# Fitting a minibinder to a NUDIX domain protein

An aspartate in a loop, near a row of helical glutamates, marked this site on a NUDIX domain-containing protein from Actinomycetes. The binder was a 77-residue helical design. All structures and binding effects here came from computation, with nothing tested at the bench.

Target: MPLVRPATRGLVVAQDRLLVTVMRGRTGEFWLTPGGGQDFGESKVDNVAREVLEETGYRVRVGALACGRDYIGAHHFPEWDTGFQQTELWFWCELLGHEGGVPHEELPLKAAVLPDAAQTAVRWVPLGELVGSPLYPRRLASWLTEDPATRPVWLGDVN

Starting binder: GSVDEDELRKNPAAARAFASRILNEVRDEDEATGANLTLNELFDRALDKVREAVGGDPELIKALAKLLDKFVDKLRQ

Structure prediction before any mutation:
């Protein structure tokens, strides 16, 4: 029986920069917002906070639901990801304990508590540089630039 | 290398580092040979390496398999 997996991700914004994890991919570097699959017994708020801490070392207060997407592997990678489907939800996150600001340079992997296998670094990226960057899903980068009053909550099946 | 199974059982960071190293070895081999493995094939090969390295402990193998599954989930690019 195929499963639709729940996952959450954090939109952590500070000083007009978005927190991302830097990943080594098959065809080069790509970026993700910190997040991942929800564990059994875990609320979505706890899922986001745990994944952000593990992958980046930052503690956050989880706020409102921002947006969500479908991910259907057969539609995006029919040659090598046909057995996977996920519902992903993004939550706004408030960075805790960094009143002096955030780094402008890349942080080494050791800043993370429990990094992902493909993760190589943690980065704070100016919001103005996201469109055209290797952030995925690409729709998230454009969504972040759109008018909050009119942009959609549900992004659809995008990557 | 030698595998310290007790450290893997008691230290979550060590277990993640080990699973991460194994998966990245398979990914490096895939890239070098041009095999274009599916994500399921990457998982299966990494799990085979885990079983070979820690062959006497089914609960440790289960824990490491869960980590591999979580890591493979992030490779969808």
């Amino acid at each position: 029986m195929p499963l639709v997996r729940p996952a959450t991700r954090g939109l952590v914004v500070a000083q007009d920069r978005l927190l991302v994890t830097v990943m080594r991919g098959r065809t080069g570097e790509f970026w993700l917002t910190p997040g991942g699959g929800q564990d059994f017994g875990e609320s979505k708020v706890d899922n986001v906070a745990r994944e952000v801490l593990e992958e980046t070392g930052y503690r956050v207060r989880v706020g409102a639901l921002a947006c969500g997407r479908d991910y259907i592997g057969a539609h995006h990678f029919p040659e090598w990801d046909t057995g996977f489907q996920q519902t992903e939800l993004w939550f706004w996150c408030e960075l805790l304990g960094h009143e002096g600001g955030v780094p402008h340079e890349e942080l080494p992997l050791k800043a993370a508590v429990l990094p992902d296998a493909a993760q190589t670094a943690v980065r704070w990226v100016p919001l103005g540089e996201l469109v055209g960057s290797p952030l995925y899903p690409r729709r998230l980068a454009s969504w972040l630039t759109e008018d909050p009053a009119t942009r959609p909550v549900w992004l659809g099946d995008v990557n | 290398g030698s595998v310290d199974e007790d450290e893997l059982r008691k230290n979550p960071a060590a277990a993640r580092a080990f699973a991460s190293r194994i998966l990245n070895e398979v990914r490096d081999e895939d890239e070098a040979t041009g095999a274009n493995l599916t994500l399921n094939e990457l998982f299966d090969r990494a799990l085979d390496k885990v079983r070979e390295a820690v062959g006497g402990d089914p609960e440790l193998i289960k824990a490491l398999a869960k980590l591999l599954d979580k890591f493979v989930d992030k490779l969808r690019q």

Each step applied changes to the baseline, meaning the best binder so far.

## The acidic patch and neighboring loop

Step 1 was S20V+N40A+F71Q+D73A. Binder S20 had touched target A117, F71 had rested on target D116 and A117, and D73 had met target R5 and F84; N40 had no steady partner. Predicted affinity was much higher, and this became the baseline. V20 covered target D116 and A117, while Q71 hydrogen-bonded to both. A73 kept the F84 contact without the R5 salt bridge. A better fit to the loop probably helped, though no change was isolated.

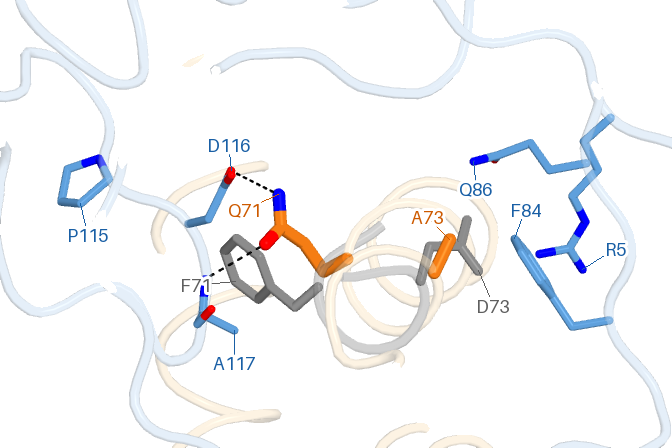
F71Q and D73A near target R5, F84, D116 and A117, with old side chains gray, new ones orange and target residues blue. In every panel, a dashed line is a polar contact in that particular model; the text goes by what most predictions agree on, which may be fewer bonds.

Step 2 tried R16K+T38P. Binder R16 had formed salt bridges with target E54 and D116 and bonded to the L114 and P115 backbone; T38 had touched target W80. Computed binding held level, so the baseline stayed. K16 kept both bridges and the L114 bond, and P38 still met W80, apparently preserving what mattered.

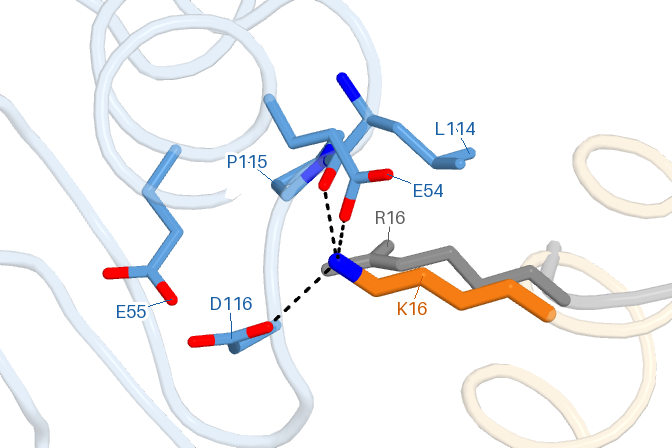
R16K beside target E54, L114, P115 and D116.

Step 3 combined V20M+R27Q+L75W. Binder V20 had sat against target D116 and A117, R27 had bonded to the target R24 backbone, and L75 had only grazed the surface. Predicted affinity was far lower, and the changes were dropped. No reliable pose emerged, so crowding by the larger side chains was only a guess.

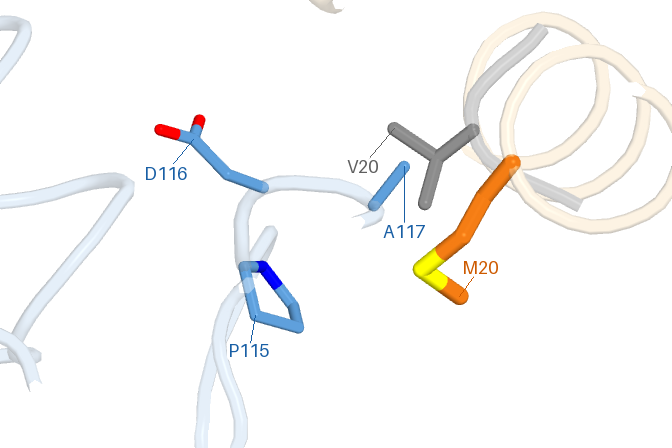
V20M near target P115, D116 and A117.

In step 4, A13R+D28E+Q71S+A73V altered residues that had contacted target L114, R24, D116/A117 and F84, respectively. The variant was expected to be a weaker binder and was set aside. E28 lost its salt bridge, S71 hardly reached D116, and binder R16 lost its bonds to the target loop. These losses plausibly outweighed new contacts with target V113 and Q86.

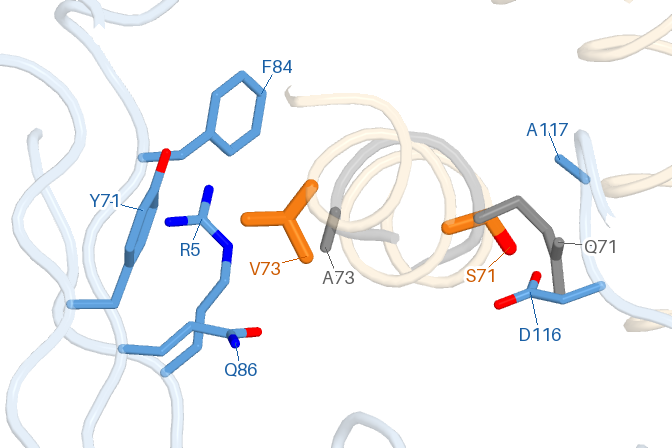
A73V and Q71S with target F84, Q86, D116 and A117.

Step 5, R16H+V20M+N24I, replaced three binder residues that had lined the target loop from L114 to A118. Computed binding went down sharply, leaving the baseline in place. The variant could not be placed reliably. Histidine is mostly uncharged and isoleucine's side chain cannot hydrogen-bond, so lost polar contacts may have compounded methionine's bulk.

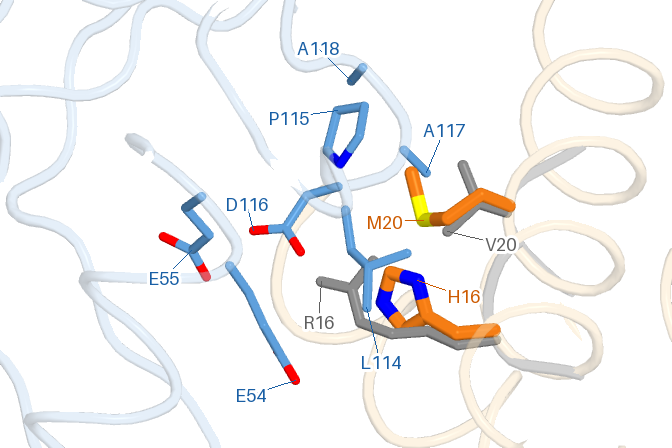
R16H and V20M laid onto the earlier pose, near target E54, L114, D116 and A117.

Step 6 made V20S+R27I+Q71L. Binder V20 and Q71 had shared target D116 and A117, while R27 had held the target R24 backbone. Predicted affinity was much lower, and nothing was kept. S20 gained a backbone bond to A117, but I27 and L71 made little contact. Trading two hydrogen-bonding side chains for hydrocarbons, while shrinking valine, likely loosened the fit.

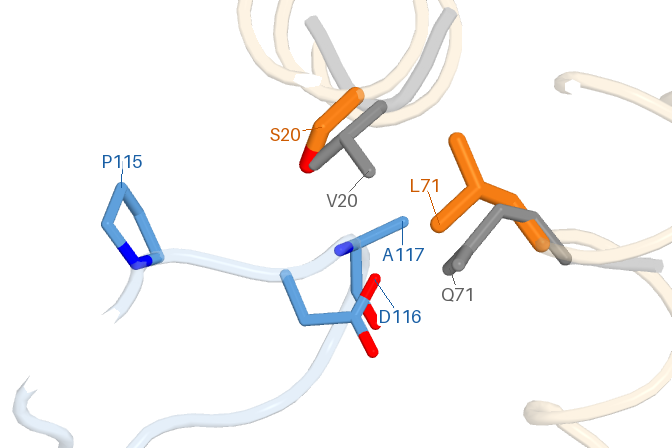
V20S and Q71L beside target P115, D116 and A117.

## The tryptophan loop and arginine edge

Step 7 introduced L37E+R76M. The binder's L37 backbone had bonded to target R26 and W80, and R76 had lain against target Y71 and F84. Computed binding went down steeply, and the pair was discarded. E37 retained only R26 and M76 only Y71, suggesting a poorer hold on this aromatic patch.

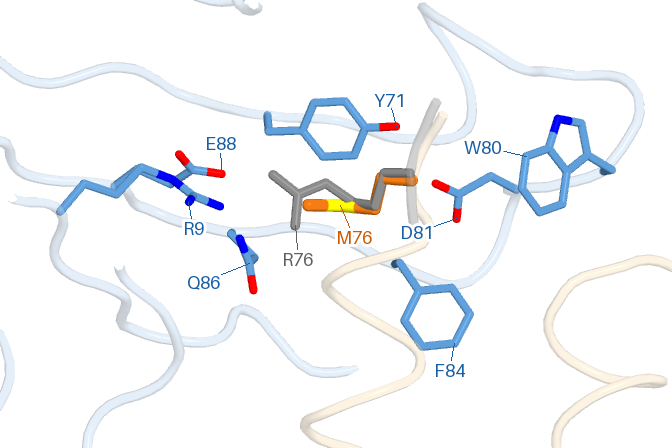
R76M among target Y71, W80, D81 and F84.

Step 8 paired R16K+L39P. Binder R16 had bridged target E54 and D116; L39 had touched target W80 and D81, with a backbone bond to W80. Predicted affinity was higher, making this the baseline. K16 kept both bridges, and binder K70 gained a bond to the target G37 backbone. P39 kept only its packing against W80. Proline may have steadied the start of its helix, though it was not tested alone.

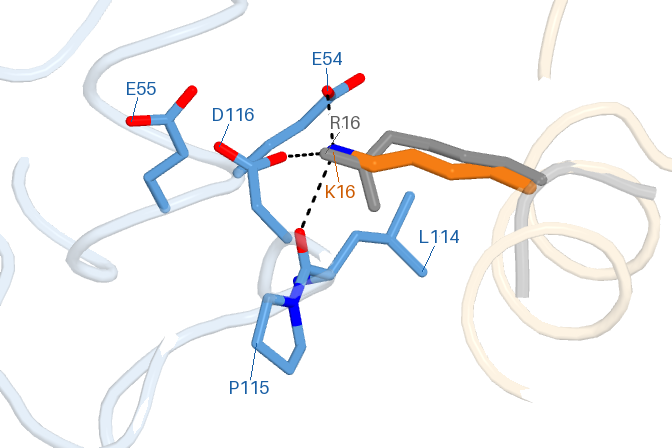
R16K facing target E54, L114 and D116.

Step 9 applied A17R+R27M+N36D. Binder A17 had lacked a partner, R27 had touched target A118 and bonded to the R24 backbone, and N36 had bonded to target R26. Computed binding went up, and all three were carried forward. R17 reached target L114, M27 stayed on A118, and D36 only brushed R26. Added packing and less repulsion from target R24 were both plausible reasons.

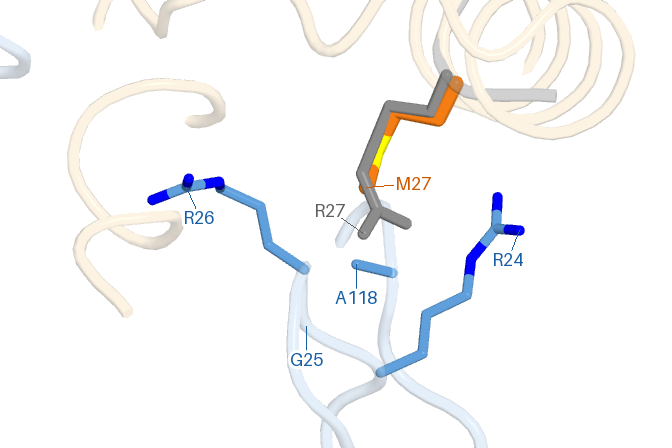
R27M near target R24, R26 and A118.

## The glycine strand and surrounding charges

Step 10 was N11D+D36G+K70N. Binder N11 had been free of steady contacts, D36 had grazed target R26, and K70 had engaged target G37 and D39 close to R50. Predicted affinity was about the same, and the baseline stood. The G36 backbone bonded to R26 and N70 to target R5, perhaps offsetting the lost D39 salt bridge.

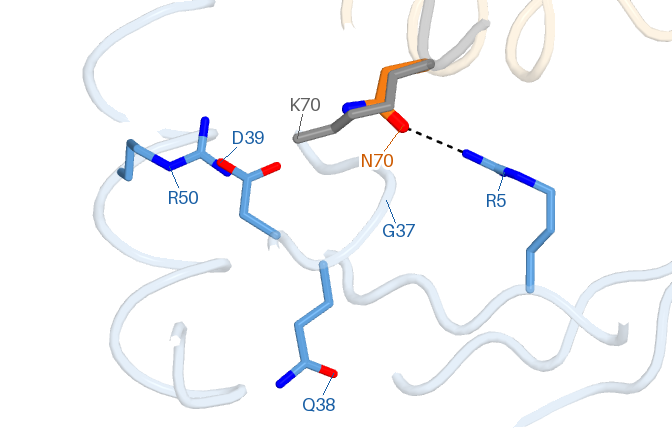
K70N with target R5, G37, D39 and R50.

Step 11 tested E5P+R17A+K49R+Q71M. Binder E5 and K49 had no steady partners, R17 had touched target L114, and Q71 had bonded to target D116 and A117. Computed binding barely moved, so none was adopted. M71 lay against A117, binder K16 lost its D116 bridge, and binder K74 swapped its target E51 bridge for contact with L32. Packing may have compensated for the missing polar bonds.

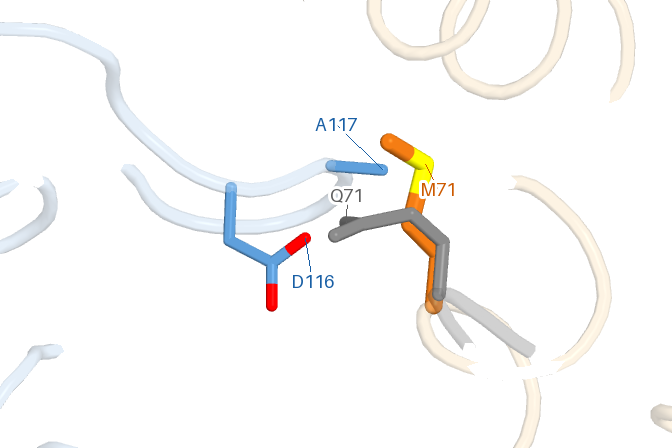
Q71M beside target D116 and A117.

Step 12 made P39L+K74Q. Binder P39 had rested on target W80, while K74 had bridged target E51, E55 and D116. This was expected to be a weaker binder and was not retained. L39 regained target D81, and Q74 hydrogen-bonded to target R9, G35, E55 and D116. A neutral amide probably suited three carboxylates less well, though losing the proline may also have cost something.

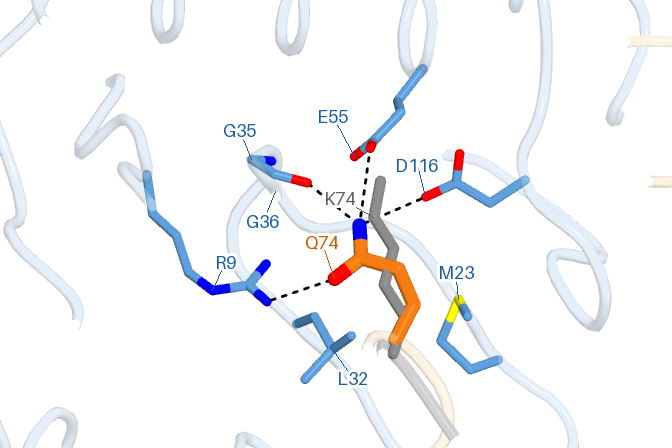
K74Q among target R9, G35, E55 and D116.

## The loop surfaces and rim

In step 13 came V20I+E25R. Binder V20 had contacted target D116 and A117, and E25 nothing consistently. Predicted affinity was lower, so the baseline remained. I20 kept those partners, but binder K16 lost its bonds to target L114 and D116, and binder A13 left L114. Isoleucine's extra carbon may have nudged the helix, although the charge reversal could have contributed.

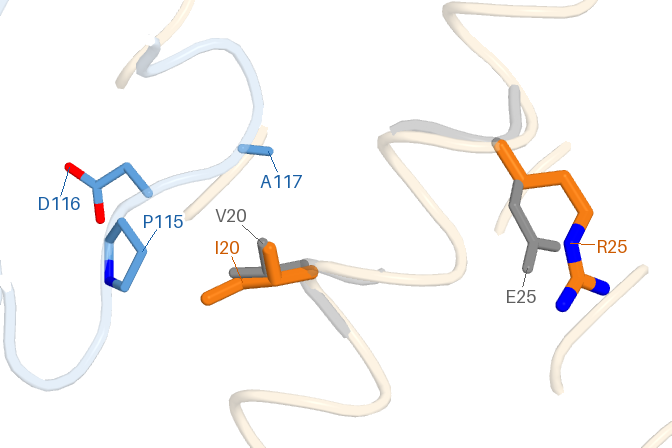
V20I and E25R, with target P115, D116 and A117.

Step 14 tried T38P+D48A+Q77H. Binder T38 had touched target W80, D48 had no steady contact, and Q77 had met target F30, Y136 and N159. Computed binding was essentially unchanged, and the baseline stayed. P38 and H77 preserved the aromatic contacts, suggesting that the lost N159 hydrogen bond mattered little.

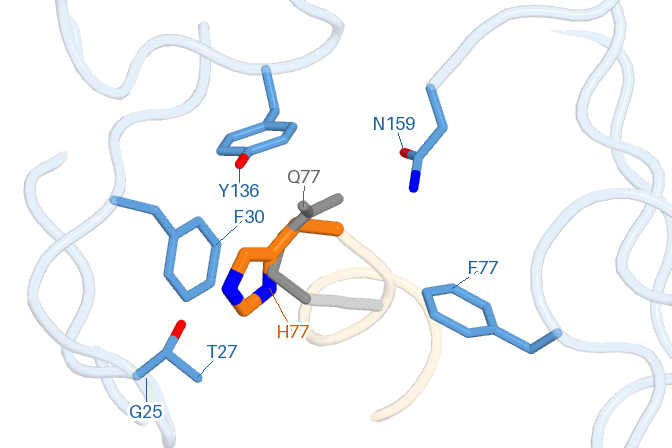
Q77H near target F30, Y136 and N159.

Step 15 combined K16L+D28L+P39R. Binder K16 had paired with target E54 and D116, D28 with target R24, and P39 had touched target W80. The variant was expected to be a much weaker binder and was dropped. R39 gained a bridge to target D81, but the leucines could replace none of the original salt bridges, probably the greater effect.

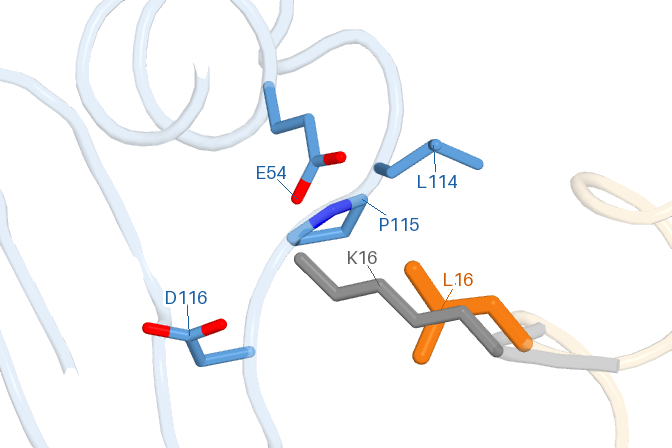
K16L beside target E54, L114 and D116.

Step 16 applied V20I+M27Q+K70Q. Binder V20 and M27 had covered target D116 through A118, and K70 had held target G37 and D39. Computed binding went far down, so nothing carried over. Q27 bonded to the A118 backbone, but Q70 scarcely reached D39. Binder K16 lost the same bonds as in step 13, again hinting that isoleucine disturbed the fit.

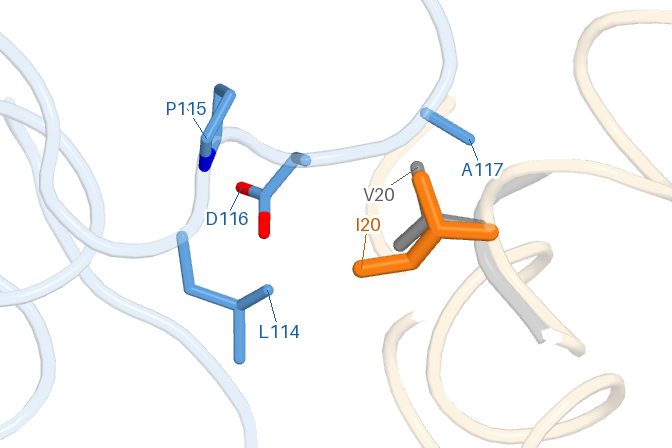
V20I against target L114, D116 and A117.

Step 17 introduced K10R+D36N+K66Q+K70N. Binder K10 and K66 had lacked steady partners, D36 had skimmed target R26, and K70 had engaged target G37 and D39. Predicted affinity was lower, and the baseline was kept. N36 bonded to R26 and N70 to target R5, while binder A13 and Q77 lost target L114 and N159. Because K70N had also appeared in the neutral step 10, the cause remained unclear.

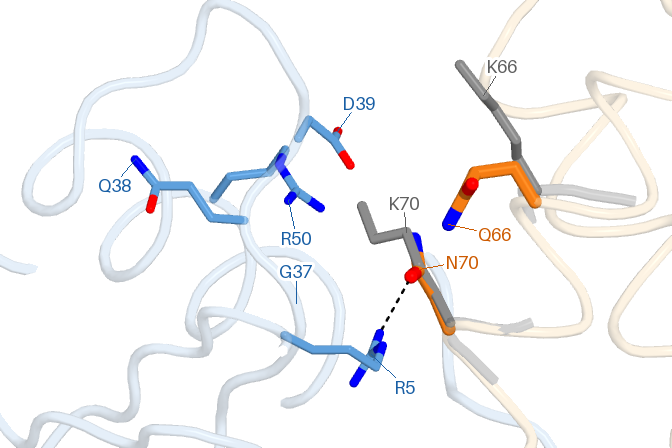
K70N and K66Q near target R5, G37, D39 and R50.

## The whole interface

The best design came from step 9 and carried R16K+A17R+S20V+R27M+N36D+L39P+N40A+F71Q+D73A. Its predicted affinity was far higher than the starting binder's, and its interface was modelled with confidence.

Final binder: GSVDEDELRKNPAAAKRFAVRILNEVMDEDEATGADLTPAELFDRALDKVREAVGGDPELIKALAKLLDKQVAKLRQ

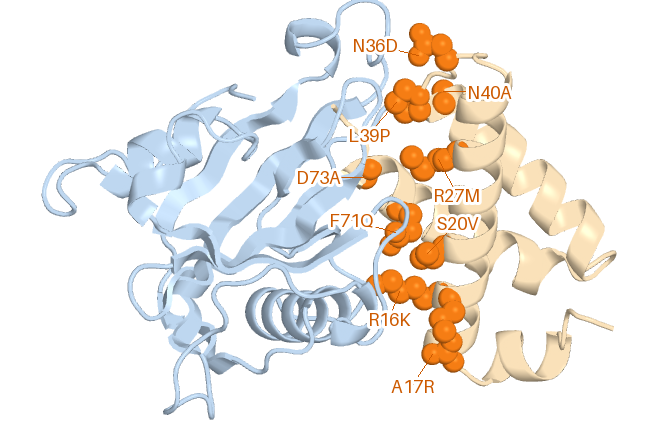
The final complex, with the target pale blue, the binder pale orange and side chains differing from the start as orange spheres.

Although changes always came in groups, the predictions favored positive charges facing the target's acidic patch: lysine or arginine at binder position 16 for E54 and D116, and lysine at 74 for E51, E55 and D116. Along the target's L114 to A118 loop, they favored a compact valine at binder position 20, methionine at 27 and glutamine at 71, where methionine also seemed tolerable. Binder D28 paired with target R24, while binder P39 and R76 covered the aromatic patch around target W80 and F84.

Computed binding went down in designs that enlarged V20, removed the charge at 16, 74 or 76, replaced D28, or put serine or leucine at 71, making those the binder changes to avoid.